Researcher: The starting design is a 65-residue minibinder against the archaeal tRNA(fMet)-specific endonuclease VapC.

Target: MKFYFLDTSALVKRYHSEKGTDKIDKIFFEDDRAIVISSISITEMVSALNRKKEDKIISKEDLKIALSKFFHDAIKDFLIIELDGEHIKGSIMLVLKRNIRTLDALQLAVALGLKELKVTFVCADKKLVSVAEKEGLQTINPEL

Starting design: MDLRFGVVAAAFLEVALLGGALDPDVRELMRNLVDAAKNDAPDETFDRAVADALEGALRYHRENQ

Predicted complex (target, then binder):
């Protein structure tokens, strides 16, 4: 089984077509794979999709459709890792070591907790991908 | 309307905390809740869907302690 941790910059492409959607769709359609997110990813996905509506990139109805699809997928398919004290501790070290933003550090700390599963970190942010590689994760940037 | 998906998110996280995501019956109750929010169901229908999902998750939790 292949484990993929999807950062919100990548996951959002499943619910709003943009650059890299084709690569995210390929991951979703693989046999014998697990899609992993964190509990923080729920807030981040709601925020990312709501911002697209606020910026008038999608309609209010499109937002409802996208959120519905996301929650349906989360219910049936996603492995959701609850944030814990070890993730918070790891994120503090990552901020100091790599100078990344709080939420990025928390998400990366969750993914690093899955390193023994050989999780692939899927992320469209070039800086965060670089940090993930330096921390020893396999990565995919769906926009490359 | 947007607040309904906030309630959905909160219910989803509570169901997950109780282990209900492992139970097919609880997952179906959650699916109904998401659909009620998407389809702008009447308040009574939406409130029933929330209650059903949480009650199902609590039953699952008690039965699996």
């Amino acid at each position: 089984m292949k484990f993929y941790f999807l950062d919100t910059s990548a996951l959002v492409k499943r619910y709003h077509s943009e650059k890299g959607t084709d690569k995210i769709d390929k991951i979703f359609f693989e046999d014998d794979r697990a899609i992993v997110i964190s509990s923080i990813s729920i807030t981040e996905m709601v925020s990312a999709l709501n911002r697209k509506k606020e910026d008038k990139i999608i309609s209010k109805e499109d937002l409802k459709i996208a959120l519905s699809k996301f929650f349906h997928d989360a219910i049936k398919d996603f492995l959701i890792i609850e944030l814990d004290g070890e993730h918070i501790k790891g994120s503090i070290m990552l901020v100091l070591k790599r100078n990344i933003r709080t939420l990025d550090a928390l998400q990366l700390a969750v993914a690093l907790g899955l390193k023994e599963l050989k999780v692939t970190f899927v992320c469209a942010d070039k800086k965060l991908v670089s940090v993930a590689e330096k921390e020893g994760l396999q990565t995919i940037n769906p926009e490359l | 309307m947007d607040l309904r998906f906030g309630v959905v998110a909160a219910a989803f996280l509570e169901v997950a905390l109780l282990g209900g995501a492992l139970d097919p019956d609880v997952r179906e109750l959650m699916r109904n809740l998401v659909d009620a929010a998407k389809n702008d169901a009447p308040d009574e229908t939406f409130d029933r869907a929330v209650a059903d999902a949480l009650e199902g998750a609590l039953r699952y939790h008690r039965e699996n302690q």

How does it sit?

Modeller: Two binder helices lie against a largely helical target surface. From the first, F5, V8, A9 and F12 gather around target F71. From the second, R27 and M30 meet target I75, while R31, V34 and D35 meet target H72. Binder D2 and D40 form salt bridges with target K53 and K64, respectively. All structures and binding effects here are computed, with no experimental test.

Researcher: What does F5E do?

Modeller: It is predicted to impair binding severely. Binder F5 rests against target K64, L67, S68 and F71, and with glutamate no reliable pose emerges. A charge probably suits this largely nonpolar patch poorly.

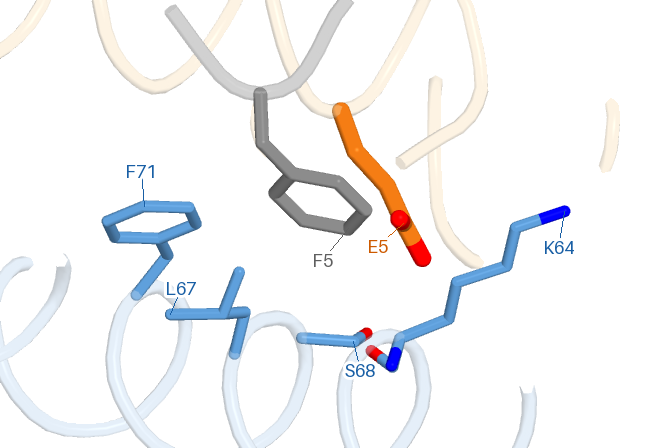
F5E is shown beside target K64, L67, S68 and F71, with the old side chain gray, the new one orange and target residues blue. Dashes in these pictures mark polar contacts in a single prediction; the text goes by what most predictions agree on, which may be fewer bonds.

Researcher: And F5L?

Modeller: Predicted binding falls sharply, and the binder's placement becomes uncertain. Leucine is hydrophobic but smaller and not flat, so this site seems to need a broad ring.

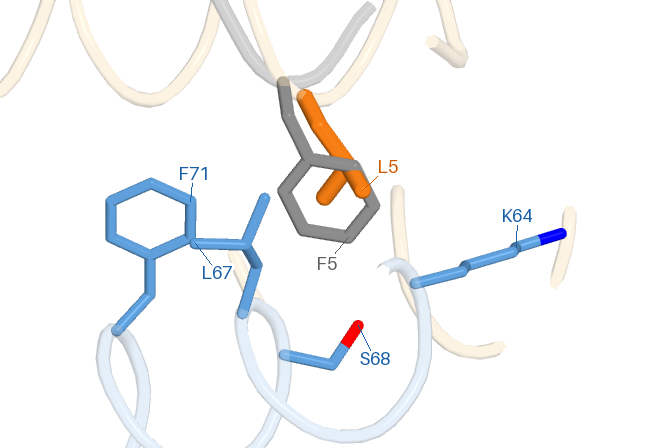
F5L appears with target K64, L67, S68 and F71.

Researcher: What about F5P+R27K?

Modeller: The pair is predicted to impair binding greatly, leaving no dependable pose. Proline removes the ring and may disturb the first helix, while lysine keeps the positive charge near target I75 and K76. Their effects cannot be separated here.

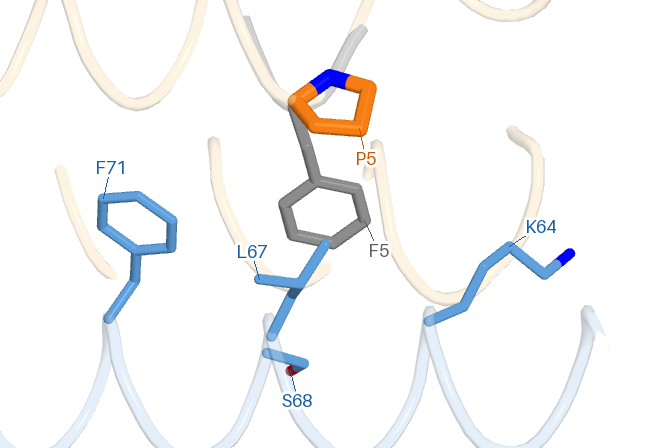
F5P is overlaid on the earlier pose, near target K64, L67, S68 and F71.

Researcher: How does M1G+A9D fare?

Modeller: Far worse in predicted binding, with no settled placement. Glycine removes the loop side chain that touches target K60. Aspartate puts a charge where alanine meets target F71, which could be costly to bury.

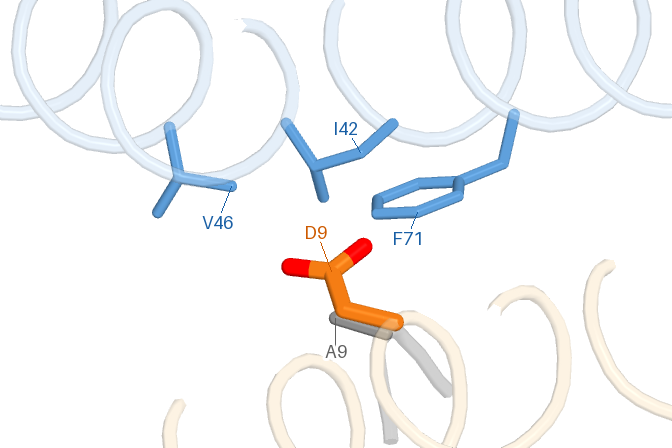
A9D is laid onto the earlier pose beside target I42, V46 and F71.

Researcher: What happens with R27I?

Modeller: A large loss of binding is predicted. Arginine lies against target I75 and K76 and hydrogen-bonds to the K76 backbone; isoleucine yields no trustworthy pose. The lost reach or positive charge may matter.

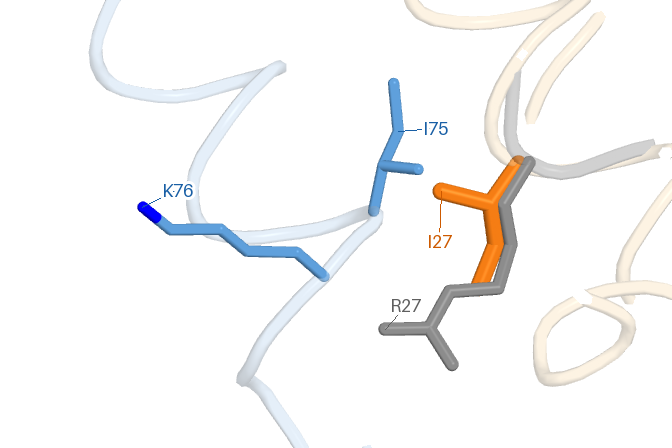
R27I is superimposed on the earlier pose near target I75 and K76.

Researcher: And M1W+F12N?

Modeller: This candidate is predicted to impair binding heavily and has no clear pose. Binder F12 spans target I42, F71, A74, I75 and I80, a hydrophobic patch that small, polar asparagine would probably cover badly. The bulkier residue at position 1 may also contribute.

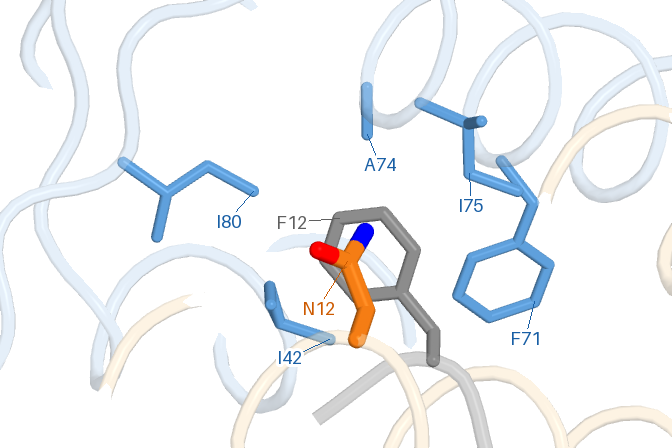
F12N is shown among target I42, F71, A74, I75 and I80.

Researcher: What does F5W give?

Modeller: It is predicted to improve binding, and becomes the best design so far. Tryptophan meets the same target residues, K64, L67, S68 and F71, and its larger ring plausibly covers them more fully. Binder R27 loses its hydrogen bond to target K76, so that bond appears dispensable.

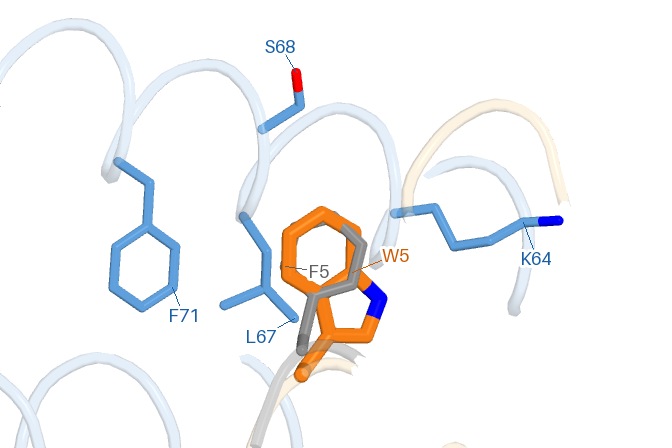
F5W appears against target K64, L67, S68 and F71.

Researcher: Building on that, what about A9E+R27E?

Modeller: Modelled binding drops steeply, and no convincing pose remains. One glutamate replaces the alanine against target F71, and the other reverses the charge beside target I75. Either could be responsible.

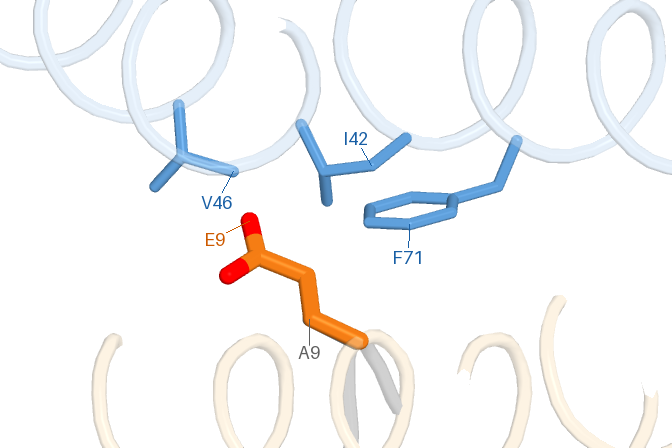
A9E is overlaid on the earlier pose with target I42, V46 and F71.

Researcher: And A9W+F12Y?

Modeller: Together they are predicted to impair binding severely, with the placement unresolved. Both positions face target F71. Tryptophan may crowd the space alanine fits, while tyrosine brings a hydroxyl into nonpolar surroundings.

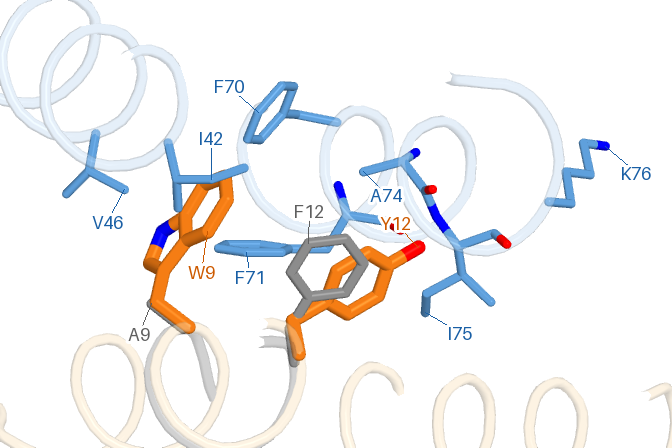
A9W+F12Y is laid onto the earlier pose, near target residues including I42, F71 and I75.

Researcher: How about V8F?

Modeller: Binding is expected to suffer greatly. Valine touches target F71, but the phenylalanine candidate cannot be placed reliably, suggesting too little room for another ring.

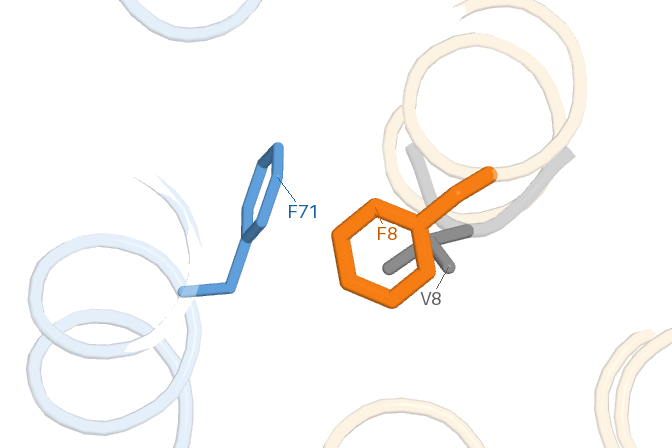
V8F is shown beside target F71.

Researcher: What comes of R27M+K38R?

Modeller: It is predicted to impair binding strongly. Methionine still touches target I75, and arginine keeps position 38's contact with target S68 while adding I65. Binder L13 gains target I42, but binder F12 loses target F71. That loss or the missing charge at position 27 might outweigh the additions.

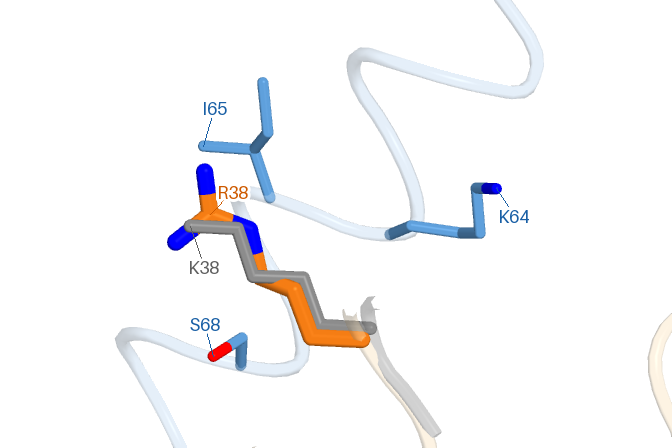
K38R appears with target K64, I65 and S68.

Researcher: And A16H+R27K?

Modeller: This pair is predicted to improve binding greatly, and both changes join W5 in the best design so far. Alanine 16, in the first helix, has no lasting target contact, whereas histidine rests on target I80 and hydrogen-bonds to its backbone. Lysine keeps the contact with target I75, which binder R31 now also reaches, and binder L13 meets target I42. Extending the interface to the strand holding I80 may explain the gain, though neither change is isolated.

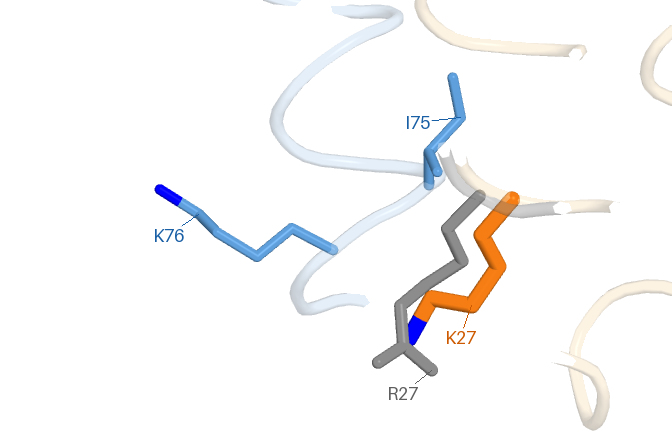
R27K is shown next to target I75 and K76.

Researcher: From there, what does L17R+V34L do?

Modeller: It is predicted to impair binding. Binder L17 touches target E82, but arginine finds no stable partner. Leucine at 34 keeps target F71 and H72 and loses S68. Despite new contacts elsewhere, binder H16 loses its hydrogen bond and L13 leaves target S39 and I42, suggesting that the first helix shifts.

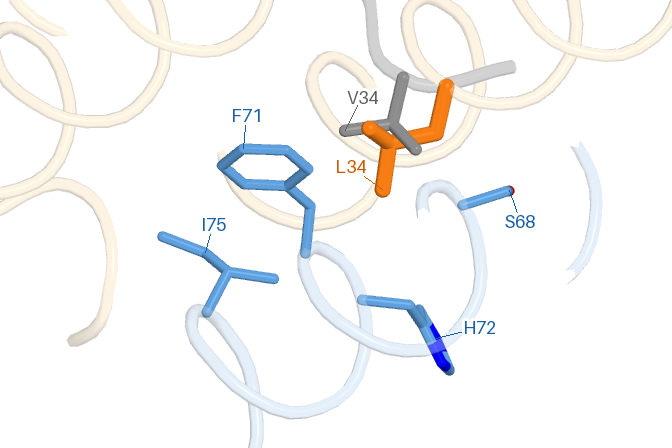
V34L appears among target S68, F71, H72 and I75.

Researcher: What about D35S+D40Y?

Modeller: Predicted binding is much weaker, with no secure pose. Serine may be too short to keep the hydrogen bond to target H72, and tyrosine cannot replace the loop's salt bridge to target K64.

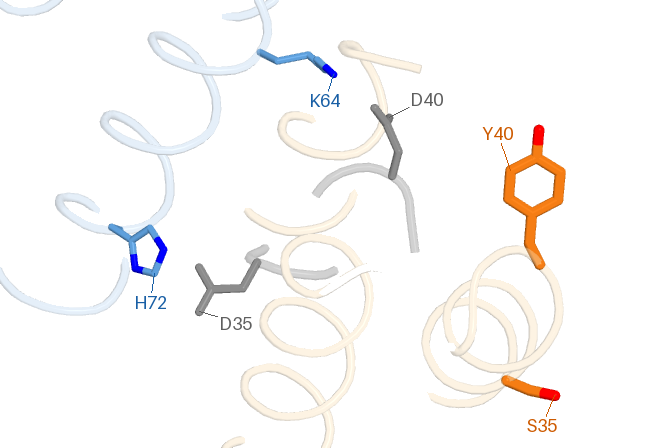
D35S+D40Y is overlaid on the earlier pose beside target K64 and H72.

Researcher: And F12G+L17F?

Modeller: These changes are predicted to impair binding badly, leaving the pose in doubt. Glycine strips away the ring covering the patch around target I42 and I75. A new ring at position 17, previously beside target E82, apparently cannot compensate.

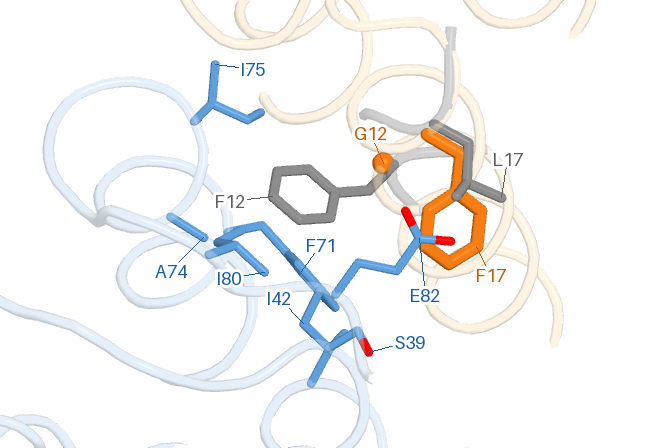
F12G+L17F is shown with target residues including I42, F71, I75, I80 and E82.

Researcher: How does D35L compare?

Modeller: It weakens predicted binding. Aspartate hydrogen-bonds to target H72, while leucine makes no persistent contact, which argues for a polar partner there.

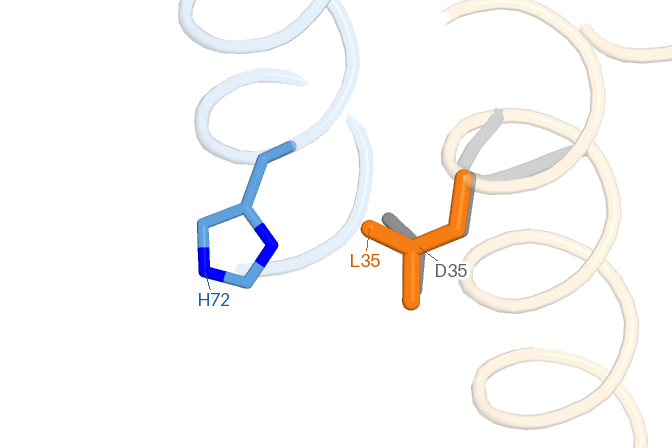
D35L appears beside target H72.

Researcher: And K27L+D35N?

Modeller: The combination is predicted to impair binding. Leucine still touches target I75 and asparagine still bonds to target H72, so the contacts do not explain it. Both changes remove a charge, which might matter.

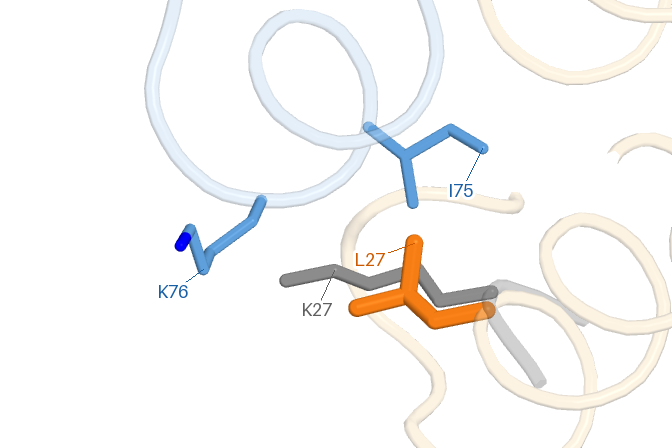
K27L is shown near target I75 and K76.

Researcher: What does L17S+A21L do?

Modeller: It is predicted to improve binding, and both changes are kept. Position 17 trades packing against target E82 for a hydrogen bond through its own backbone. In the binder loop, leucine reaches target I75, where alanine has no regular contact. Binder H16 also gains packing and a hydrogen bond with E82. Added hydrophobic cover and better polar pairing may both help.

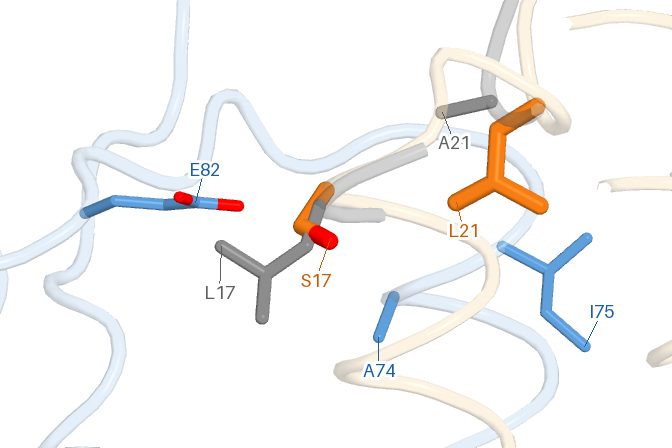
L17S+A21L appears with target A74, I75 and E82.

Researcher: Which candidate ranks best overall?

Modeller: The one carrying F5W+A16H+L17S+A21L+R27K, with far better predicted binding than the start and a confidently modelled interface.

Its sequence: MDLRWGVVAAAFLEVHSLGGLLDPDVKELMRNLVDAAKNDAPDETFDRAVADALEGALRYHRENQ

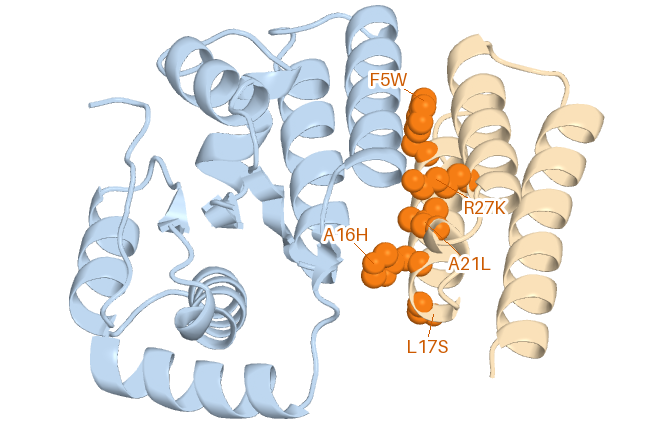
The whole final complex shows the target in pale blue and the binder in pale orange, with side chains that differ from the start as orange spheres.

Researcher: What does this target want from a binder?

Modeller: The predictions favor a hydrophobic core over target F71 and I75. On the binder, that means a large aromatic at 5, preferably tryptophan, phenylalanine at 12, and compact nonpolar residues at 8 and 9, supported by L13, L21, M30 and V34. Around it they favor polar partners: binder H16 and S17 toward target I80 and E82, D35 toward target H72, D40 toward target K64, and a long, positive side chain at 27.

They disfavor shrinking the aromatic anchors, adding charge to the core, crowding positions 8 and 9, and making 27 or 35 hydrophobic. The evidence is clearest at 5, 8, 27 and 35, where changes occur alone; the rest is inferred from paired changes and modelled contacts.